Reading mutations in a nanobody designed against YbeY

The target is endoribonuclease YbeY from unclassified Candidatus Omnitrophota: MLSYRKNSNQVMITNRVSRYQIKKNRLERIVRNLLGQLGYRRTLLSLVFVSDDRLKCLNQKYLNHAWNTDVLAFSFRPVLQNRRRNKAEVSSTREAPRFLGELVISPQRAEVQAKHFQVPLQEELMRYVCHGILHLSGFSDQTKHERERMRRAENRLLNRAVGFQSVV

The starting nanobody, numbered sequentially along its chain, is: QVQLQESGGGLVQSGGSLRLSCAASRNSPFLLAMGWYRQAPGNQRELVASIVVGTNEYYVDSVKGRFTISRDIAENTVYLQMNSLNPEDTAVYYCKGILFRGGRQYDYWGKGTQVTVSS

In silico complex, binder last:
């Protein structure tokens, strides 16, 4: 039974904000499914939930510039050389998943924005997760057109994130 | 401009230890996220370990418990302590640094350092 999961995407969740009760198993399953739908195979994604103050501190103290304080996305993928990524993965003799990267998210920030946009917290939090994954997948949000494309992709992923209302 | 300099590679017997270091050039901005990758002949470059200051460290399963990644924040340097080495760890080890500037991620790579583990 467990051996079959070694060939799937994996999600590591670290919750450092005790006032938010993250349902790790449910969130992991949803995100793993989304990664599969995006074409990822045998990858690991790290999700870290931190306080709003902690996220601001990371941006201000270490990045020299304030930028998107909602989500930080760190890509650890090696350079892709073309469309052969999946072929190399399938023929690999190693069974360990490849580390995609790490998303750092503030549930407190998501809660503030959810109230502003009049949506449930669970929806806004999942949107932050989708946003981070799309950044790791090469999406950008620096121009108006890019932000619109990003938002449409987020909406598509949210529509496929069955059960996300139960992750917090 | 960010330049990364690896050191600490070499030849070691199986069961031995090495400590790799990777320092950013002077006047480099702080690199919040850094990682170690390795590439054996005929293989693709693969992540070995990563560290994001203030959040998590990650290790590939094959090195977990044997390798330790760490940072010297003041020196803008990342280390990889490699213990209980075996011949399968033989590879060129590369340092990667991640700079966030203006809302964008910029990746910088070192030139690599050879690690060879003899049986």
């Amino acid at each position: 039974m467990l051996s079959y999961r070694k060939n799937s995407n994996q999600v590591m969740i670290t919750n450092r904000v005790s006032r938010y009760q993250i349902k790790k198993n449910r969130l992991e399953r949803i995100v793993r499914n989304l990664l599969g739908q995006l074409g990822y195979r045998r990858t690991l994604l790290s999700l870290v939930f931190v306080s709003d103050d902690r996220l601001k501190c990371l941006n201000q103290k270490y990045l020299n510039h304030a930028w998107n304080t909602d989500v930080l996305a760190f890509s650890f993928r090696p350079v892709l050389q073309n469309r052969r990524r999946n072929k190399a993965e399938v023929s690999s003799t190693r069974e360990a998943p490849r580390f995609l990267g790490e998303l750092v998210i503030s549930p407190q920030r998501a809660e503030v924005q959810a109230k502003h946009f009049q949506v449930p917290l669970q929806e806004e939090l999942m949107r932050y997760v989708c946003h981070g994954i799309l950044h790791l997948s090469g999406f950008s949000d620096q121009t108006k057109h890019e932000r619109e494309r990003m938002r449409r992709a987020e909406n598509r992923l949210l529509n496929r994130a069955v059960g996300f209302q139960s992750v917090v | 401009q960010v330049q990364l300099q690896e050191s600490g590679g070499g030849l070691v017997q199986s069961g031995g230890s090495l400590r790799l270091s990777c320092a950013a050039s002077r006047n480099s901005p702080f690199l919040l996220a850094m990682g170690w990758y390795r590439q054996a002949p005929g293989n693709q470059r693969e992540l070995v370990a990563s560290i994001v200051v203030g959040t998590n460290e990650y290790y590939v399963d094959s090195v977990k418990g044997r390798f330790t990644i760490s940072r010297d924040i003041a020196e803008n340097t990342v280390y990889l302590q490699m213990n209980s080495l075996n011949p399968e760890d033989t590879a060129v080890y590369y340092c990667k640094g991640i700079l966030f500037r203006g809302g964008r991620q910029y990746d910088y790579w070192g030139k690599g350092t050879q690690v060879t583990v003899s049986s």

Every structure here, and every gain or loss in binding, is a computational estimate rather than a measurement.

What does Tyr58Gln do in the nanobody's CDR2? Computed binding goes down sharply from the starting design, our parent. The tyrosine rests against the target's Leu44 and Phe99, whereas the mutant cannot be placed reliably. Glutamine probably covers this hydrophobic patch less well than an aromatic ring.

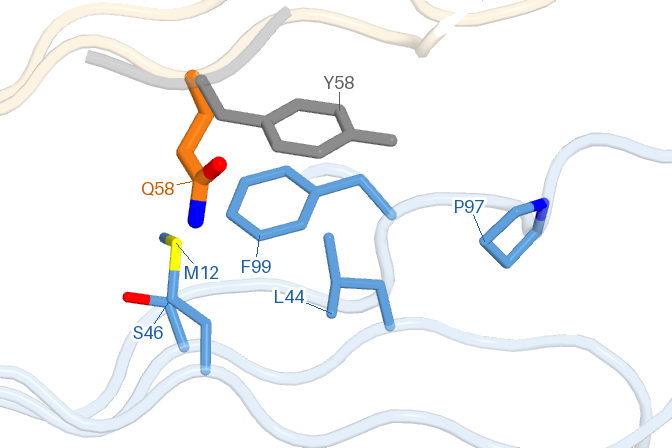
Tyr58Gln is overlaid on the parent's pose near target Leu44 and Phe99, with the old side chain gray, the new one orange and target residues blue. Only one of the repeated predictions is pictured each time, with dashes for its possible hydrogen bonds; the discussion ignores those that don't recur across predictions.

How does Ser50Asp+Arg104Glu, spanning CDR2 and CDR3, compare? It ranks far lower. In the parent, Ser50 touches the target's Phe76 and Arg104 only grazes the target's Gln142. With both acids present the binding position is uncertain, and this trial cannot separate their effects.

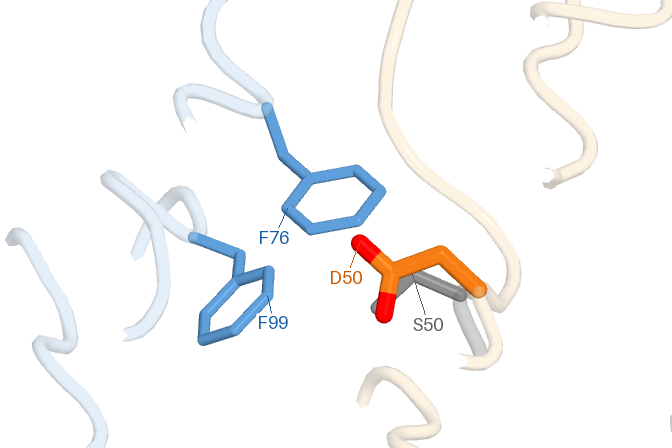
Ser50Asp is overlaid on the parent's pose beside target Phe76 and Phe99.

What follows from Gly35Thr in CDR1? Predicted affinity falls steeply, and no dependable pose emerges. The glycine just brushes the target's Phe76. Having no side chain, it may leave room for that ring which a branched threonine would take away.

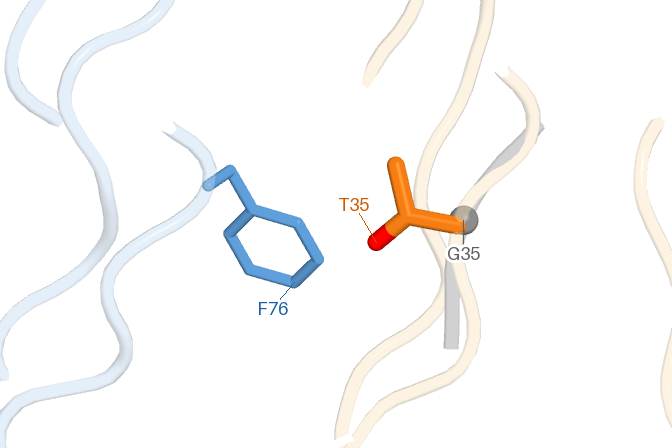
Gly35Thr is overlaid on the parent's pose next to target Phe76.

And Gly54Ile, in CDR2? This mutation is predicted to destabilize the complex greatly. The glycine makes only glancing contact with the target's Arg16 and Arg54, and the mutant's placement is doubtful. Glycine allows backbone angles that isoleucine resists, so the loop's shape may be at stake.

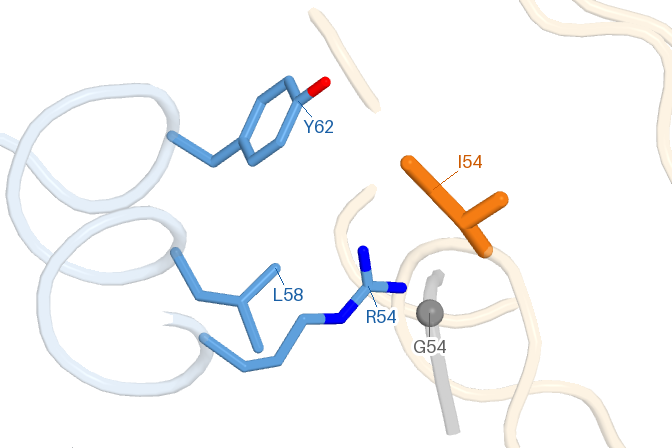
Gly54Ile is shown with target Arg54, Leu58 and Tyr62.

Where does Ser50Val+Gly103Ile land? It ranks lower than the parent. Hydrophobic side chains replace the serine beside the target's Phe76 and a CDR3 glycine that skims the target's Trp67 and Gln142. The resulting pose is too uncertain to show which is responsible.

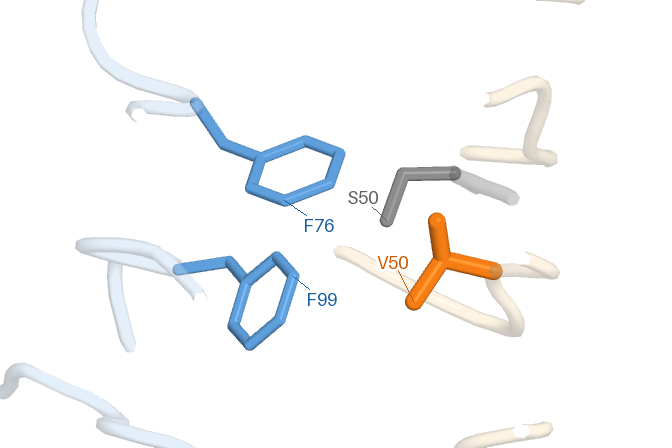
Ser50Val is shown with target Phe76 and Phe99.

What about Ser50Asp on its own? Computed binding drops a long way, with no trustworthy pose, so this mutation is harmful even without Arg104Glu. Burying a carboxylate against the target's Phe76 would strip away its water without supplying a charged partner, a likely cost.

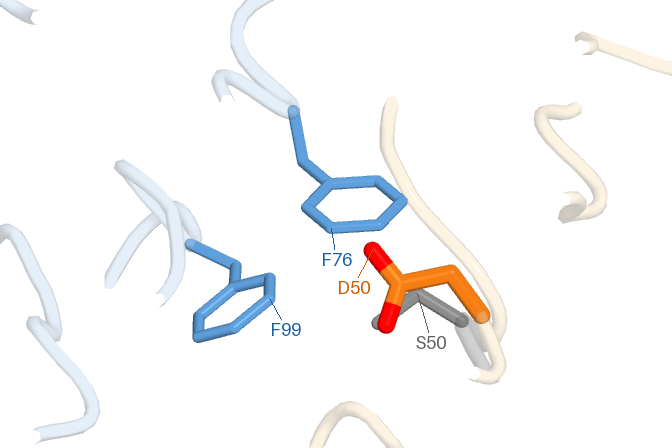
Ser50Asp alone is overlaid on the parent's pose by target Phe76 and Phe99.

How does the complex respond to Val52Gln in CDR2? The modelled interface deteriorates badly. Valine nestles against the target's Phe74 and Phe76, while the mutant finds no convincing fit. A longer, polar side chain seems poorly suited to these rings.

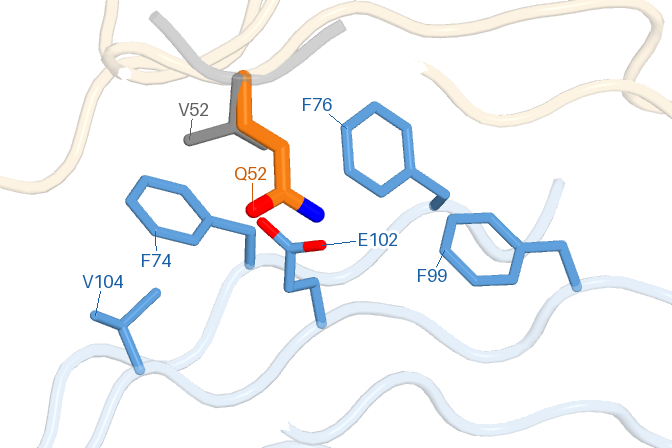
Val52Gln is overlaid on the parent's pose among target Phe74, Phe76 and Glu102.

What comes of Gly54Asn+Arg104Tyr? Predicted affinity falls heavily, and the pose is unresolved. Neither original residue has much contact with the target, so lost contacts explain little. Both variants lacking the nanobody's Gly54 fare poorly, although here the tyrosine could contribute.

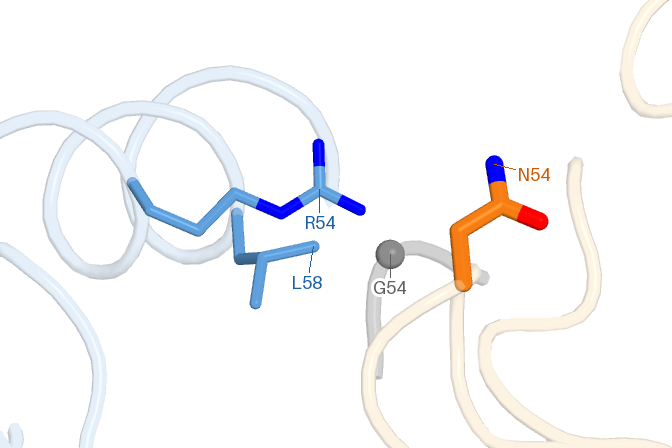
Gly54Asn is shown with target Arg54 and Leu58.

Which way does Thr55Lys in CDR2 move the design? It ranks much lower, without a reliable pose. The threonine lies against the target's Val48 and Val104, hydrogen bonds to its Glu102 and uses its own backbone to bond to the target's Arg16. Lysine might pair with the glutamate, but is probably too long and charged for a site shared with valines and an arginine.

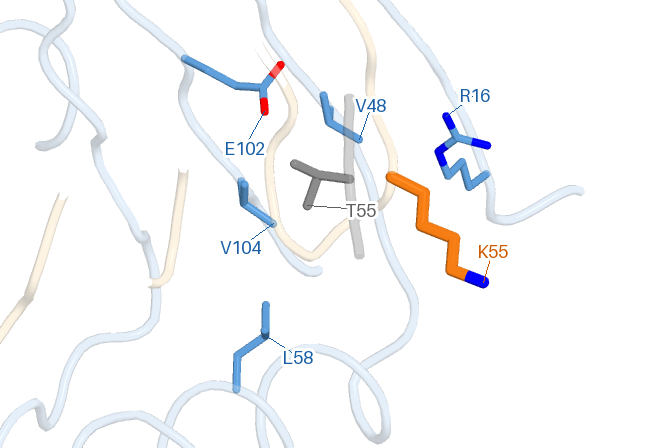
Thr55Lys is shown amid target Arg16, Val48, Glu102 and Val104.

What happens with Gly103Asp in CDR3? Computed binding goes up greatly, and this design becomes the parent. Where glycine scarcely reached the target, aspartate sits against the target's His135, Ser140 and Gln142, hydrogen bonding to the latter two and to the backbone of Asp141. These bonds apparently outweigh both the nearby negative charge of Asp141 and a lost contact between the nanobody's Thr55 and the target's Val48.

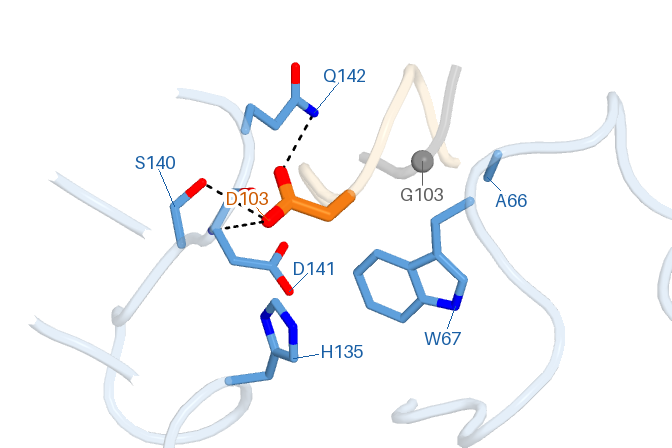
Gly103Asp is shown with target His135, Ser140, Asp141 and Gln142.

How does Asp103Leu fare at that same position? The modelled interface deteriorates severely, and the pose becomes uncertain. Leucine is similar in shape, but its side chain cannot hydrogen bond to the target's Ser140, Asp141 or Gln142. The aspartate's benefit therefore appears to come from polar chemistry more than from filling space.

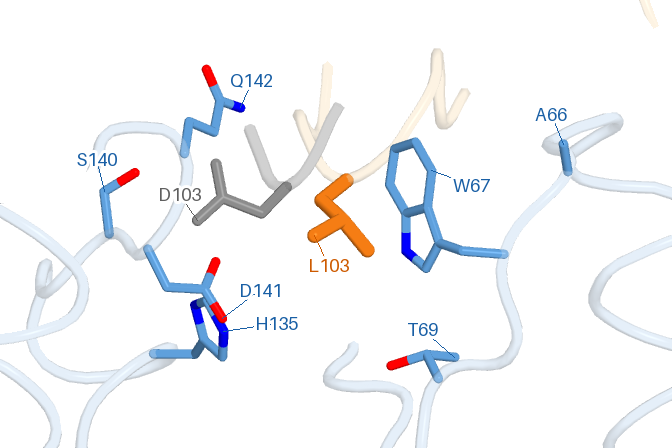
Asp103Leu is shown with target His135, Ser140, Asp141 and Gln142.

What is the effect of Leu32Ser+Val53Gln, in CDR1 and CDR2? The pair is predicted to destabilize the complex strongly. The parent's Leu32 touches the target's Leu58, Tyr62, Leu63 and Phe74, while Val53 grazes that same Leu58. Adding polar groups by this nonpolar surface may be costly, but with no credible pose neither mutation can be singled out.

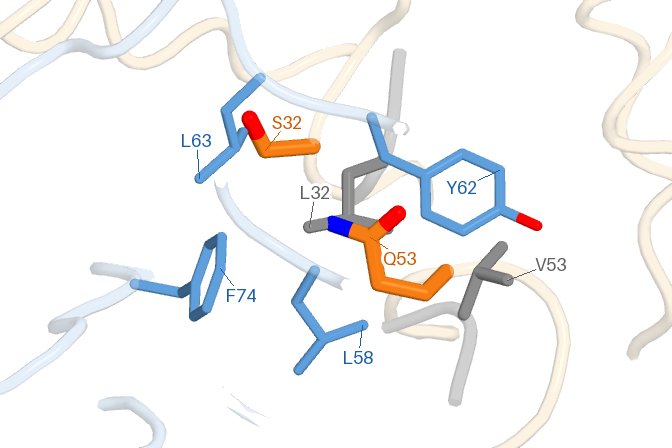
Leu32Ser+Val53Gln is overlaid on the parent's pose near target Leu58, Tyr62, Leu63 and Phe74.

And Phe100Leu, in CDR3? Predicted affinity rises, so the mutation is carried forward. Phenylalanine contacts the target's Ala66 and Phe74; leucine keeps Phe74 and trades Ala66 for Leu63. The nanobody's Ile98 now reaches the target's Phe74 too, suggesting that a smaller hydrophobic side chain lets the loop settle more snugly.

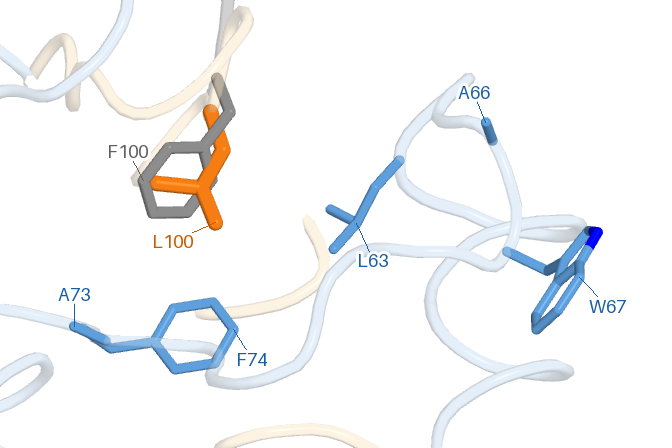
Phe100Leu is shown with target Leu63, Ala66 and Phe74.

What does Gln105Lys bring to CDR3? Computed binding goes down substantially, leaving no clear pose. Glutamine lies against the target's Ser75 and hydrogen bonds to its backbone. Lysine can donate hydrogen bonds too, but its extra reach and charge probably suit this spot less than a neutral amide.

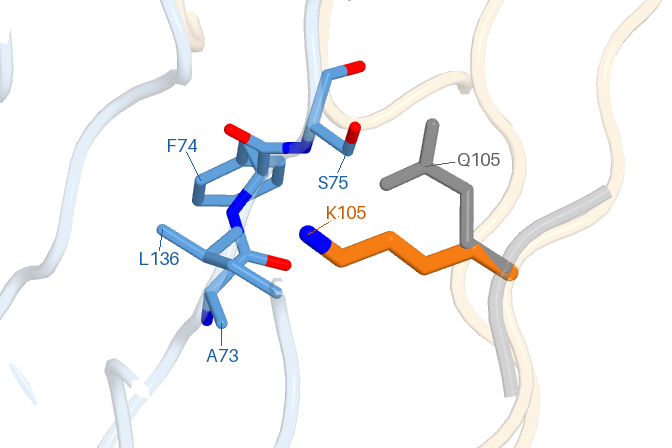
Gln105Lys is overlaid on the parent's pose near target Phe74 and Ser75.

How does Ser50Val behave alone in the current parent? It ranks far lower. Valine keeps the contact with the target's Phe76 and adds its Phe99, but the neighbors suffer. The nanobody's Tyr37 and Lys96 lose hydrogen bonds to the backbone of target Phe76 and Ser75, respectively, and its Leu47 leaves Phe76. The added bulk seems to displace this stretch of the target.

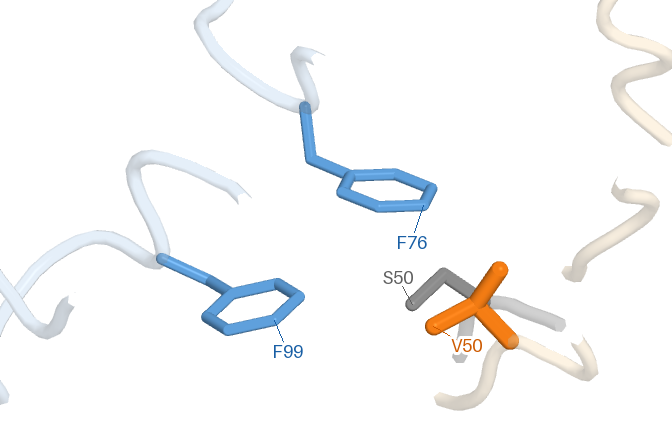
Ser50Val is shown beside target Phe76 and Phe99.

What does Gly35Ser make of the CDR1 site? Predicted affinity falls. Serine touches the target's Phe76 more fully than glycine does, yet the nanobody's Leu47 loses that ring, its Lys96 loses the bond to the backbone of target Ser75, and its Leu32 parts from target Leu58. Even a small side chain here appears to disturb the surrounding fit.

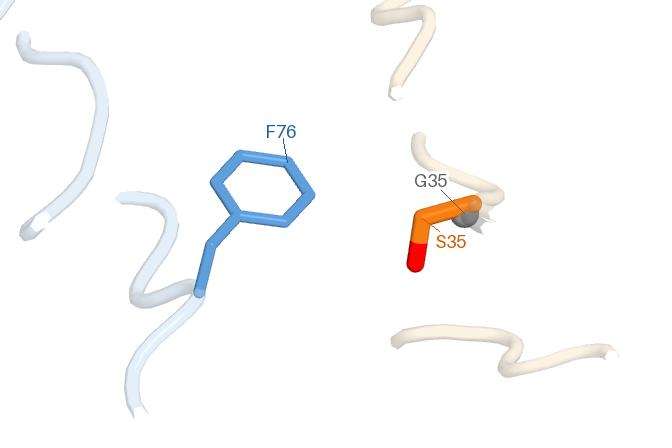
Gly35Ser is shown with target Phe76.

And if the mutation is Gly35Asn? The modelled interface deteriorates far more, and the nanobody cannot be positioned with confidence. Asparagine and threonine both do worse here than the smaller serine, consistent with the target's Phe76 needing the space that glycine leaves.

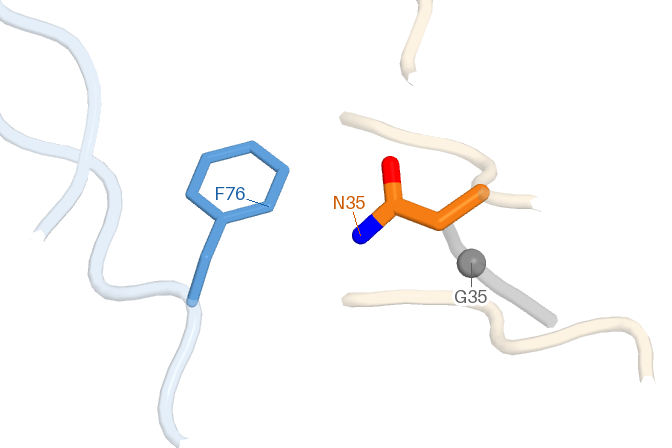
Gly35Asn is shown with target Phe76.

How does Leu32Ala+Thr55Ile turn out? It is predicted to stabilize the complex and is kept. Alanine retains only the target's Tyr62 from leucine's contacts. Isoleucine gives up the hydrogen bond to the target's Glu102, but preserves the backbone bond to Arg16 and lies against target Val48, Arg54, Leu58 and Val104. Nearby, the nanobody's Asn56 loses its bond to target Thr14 while gaining packing against Val48 and Glu102, and its Tyr58 reaches target Met12. Broader nonpolar contact around CDR2 may explain the gain, though neither mutation is tested alone.

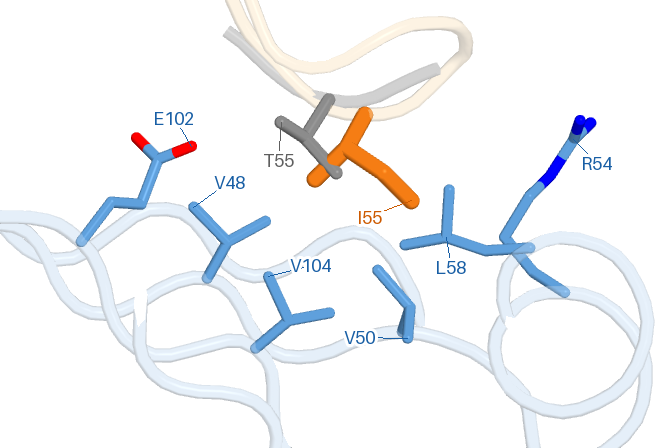
Thr55Ile is shown with target Val48, Arg54, Leu58, Glu102 and Val104.

The best design overall carries Leu32Ala+Thr55Ile+Phe100Leu+Gly103Asp and ranks far higher than the start, with a confidently modelled interface. Its sequence is: QVQLQESGGGLVQSGGSLRLSCAASRNSPFLAAMGWYRQAPGNQRELVASIVVGINEYYVDSVKGRFTISRDIAENTVYLQMNSLNPEDTAVYYCKGILLRGDRQYDYWGKGTQVTVSS

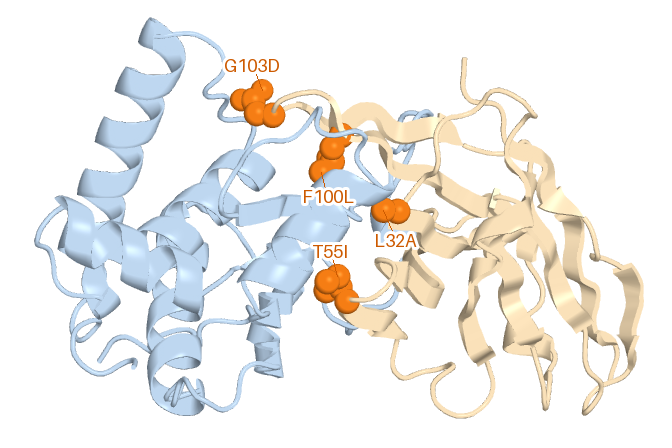
The final complex shows the target in pale blue, the nanobody in pale orange and the side chains that differ from the start as orange spheres.

So what does this target want from a binder? The predictions favor a close, mostly hydrophobic fit around its Phe74 and Phe76, supplied by the nanobody's Ala33, Val52, Ile98 and Leu100, with Gly35 and Ser50 staying small. They favor the nanobody's aromatic Tyr58 over the target's Leu44 and Phe99, and, as a pair, a small Ala32 by target Tyr62 and a nonpolar Ile55 by target Val48 and Val104.

Polar groups are favored where they have partners. The nanobody's Asp103 bonds to the target loop from Ser140 to Gln142, and its Asn56 to target Arg16 and Glu102. Its Tyr37, Lys96 and Gln105 hold the target's backbone from Ser75 to Arg77.

On the nanobody, the predictions argue against replacing Gly35 or Gly54, adding bulk or charge at 50, placing glutamine at 52 or 58, introducing lysine at 55 or 105, and making 103 hydrophobic. A new contact appears to be worth little if it costs the neighboring residues their hold on the target's backbone.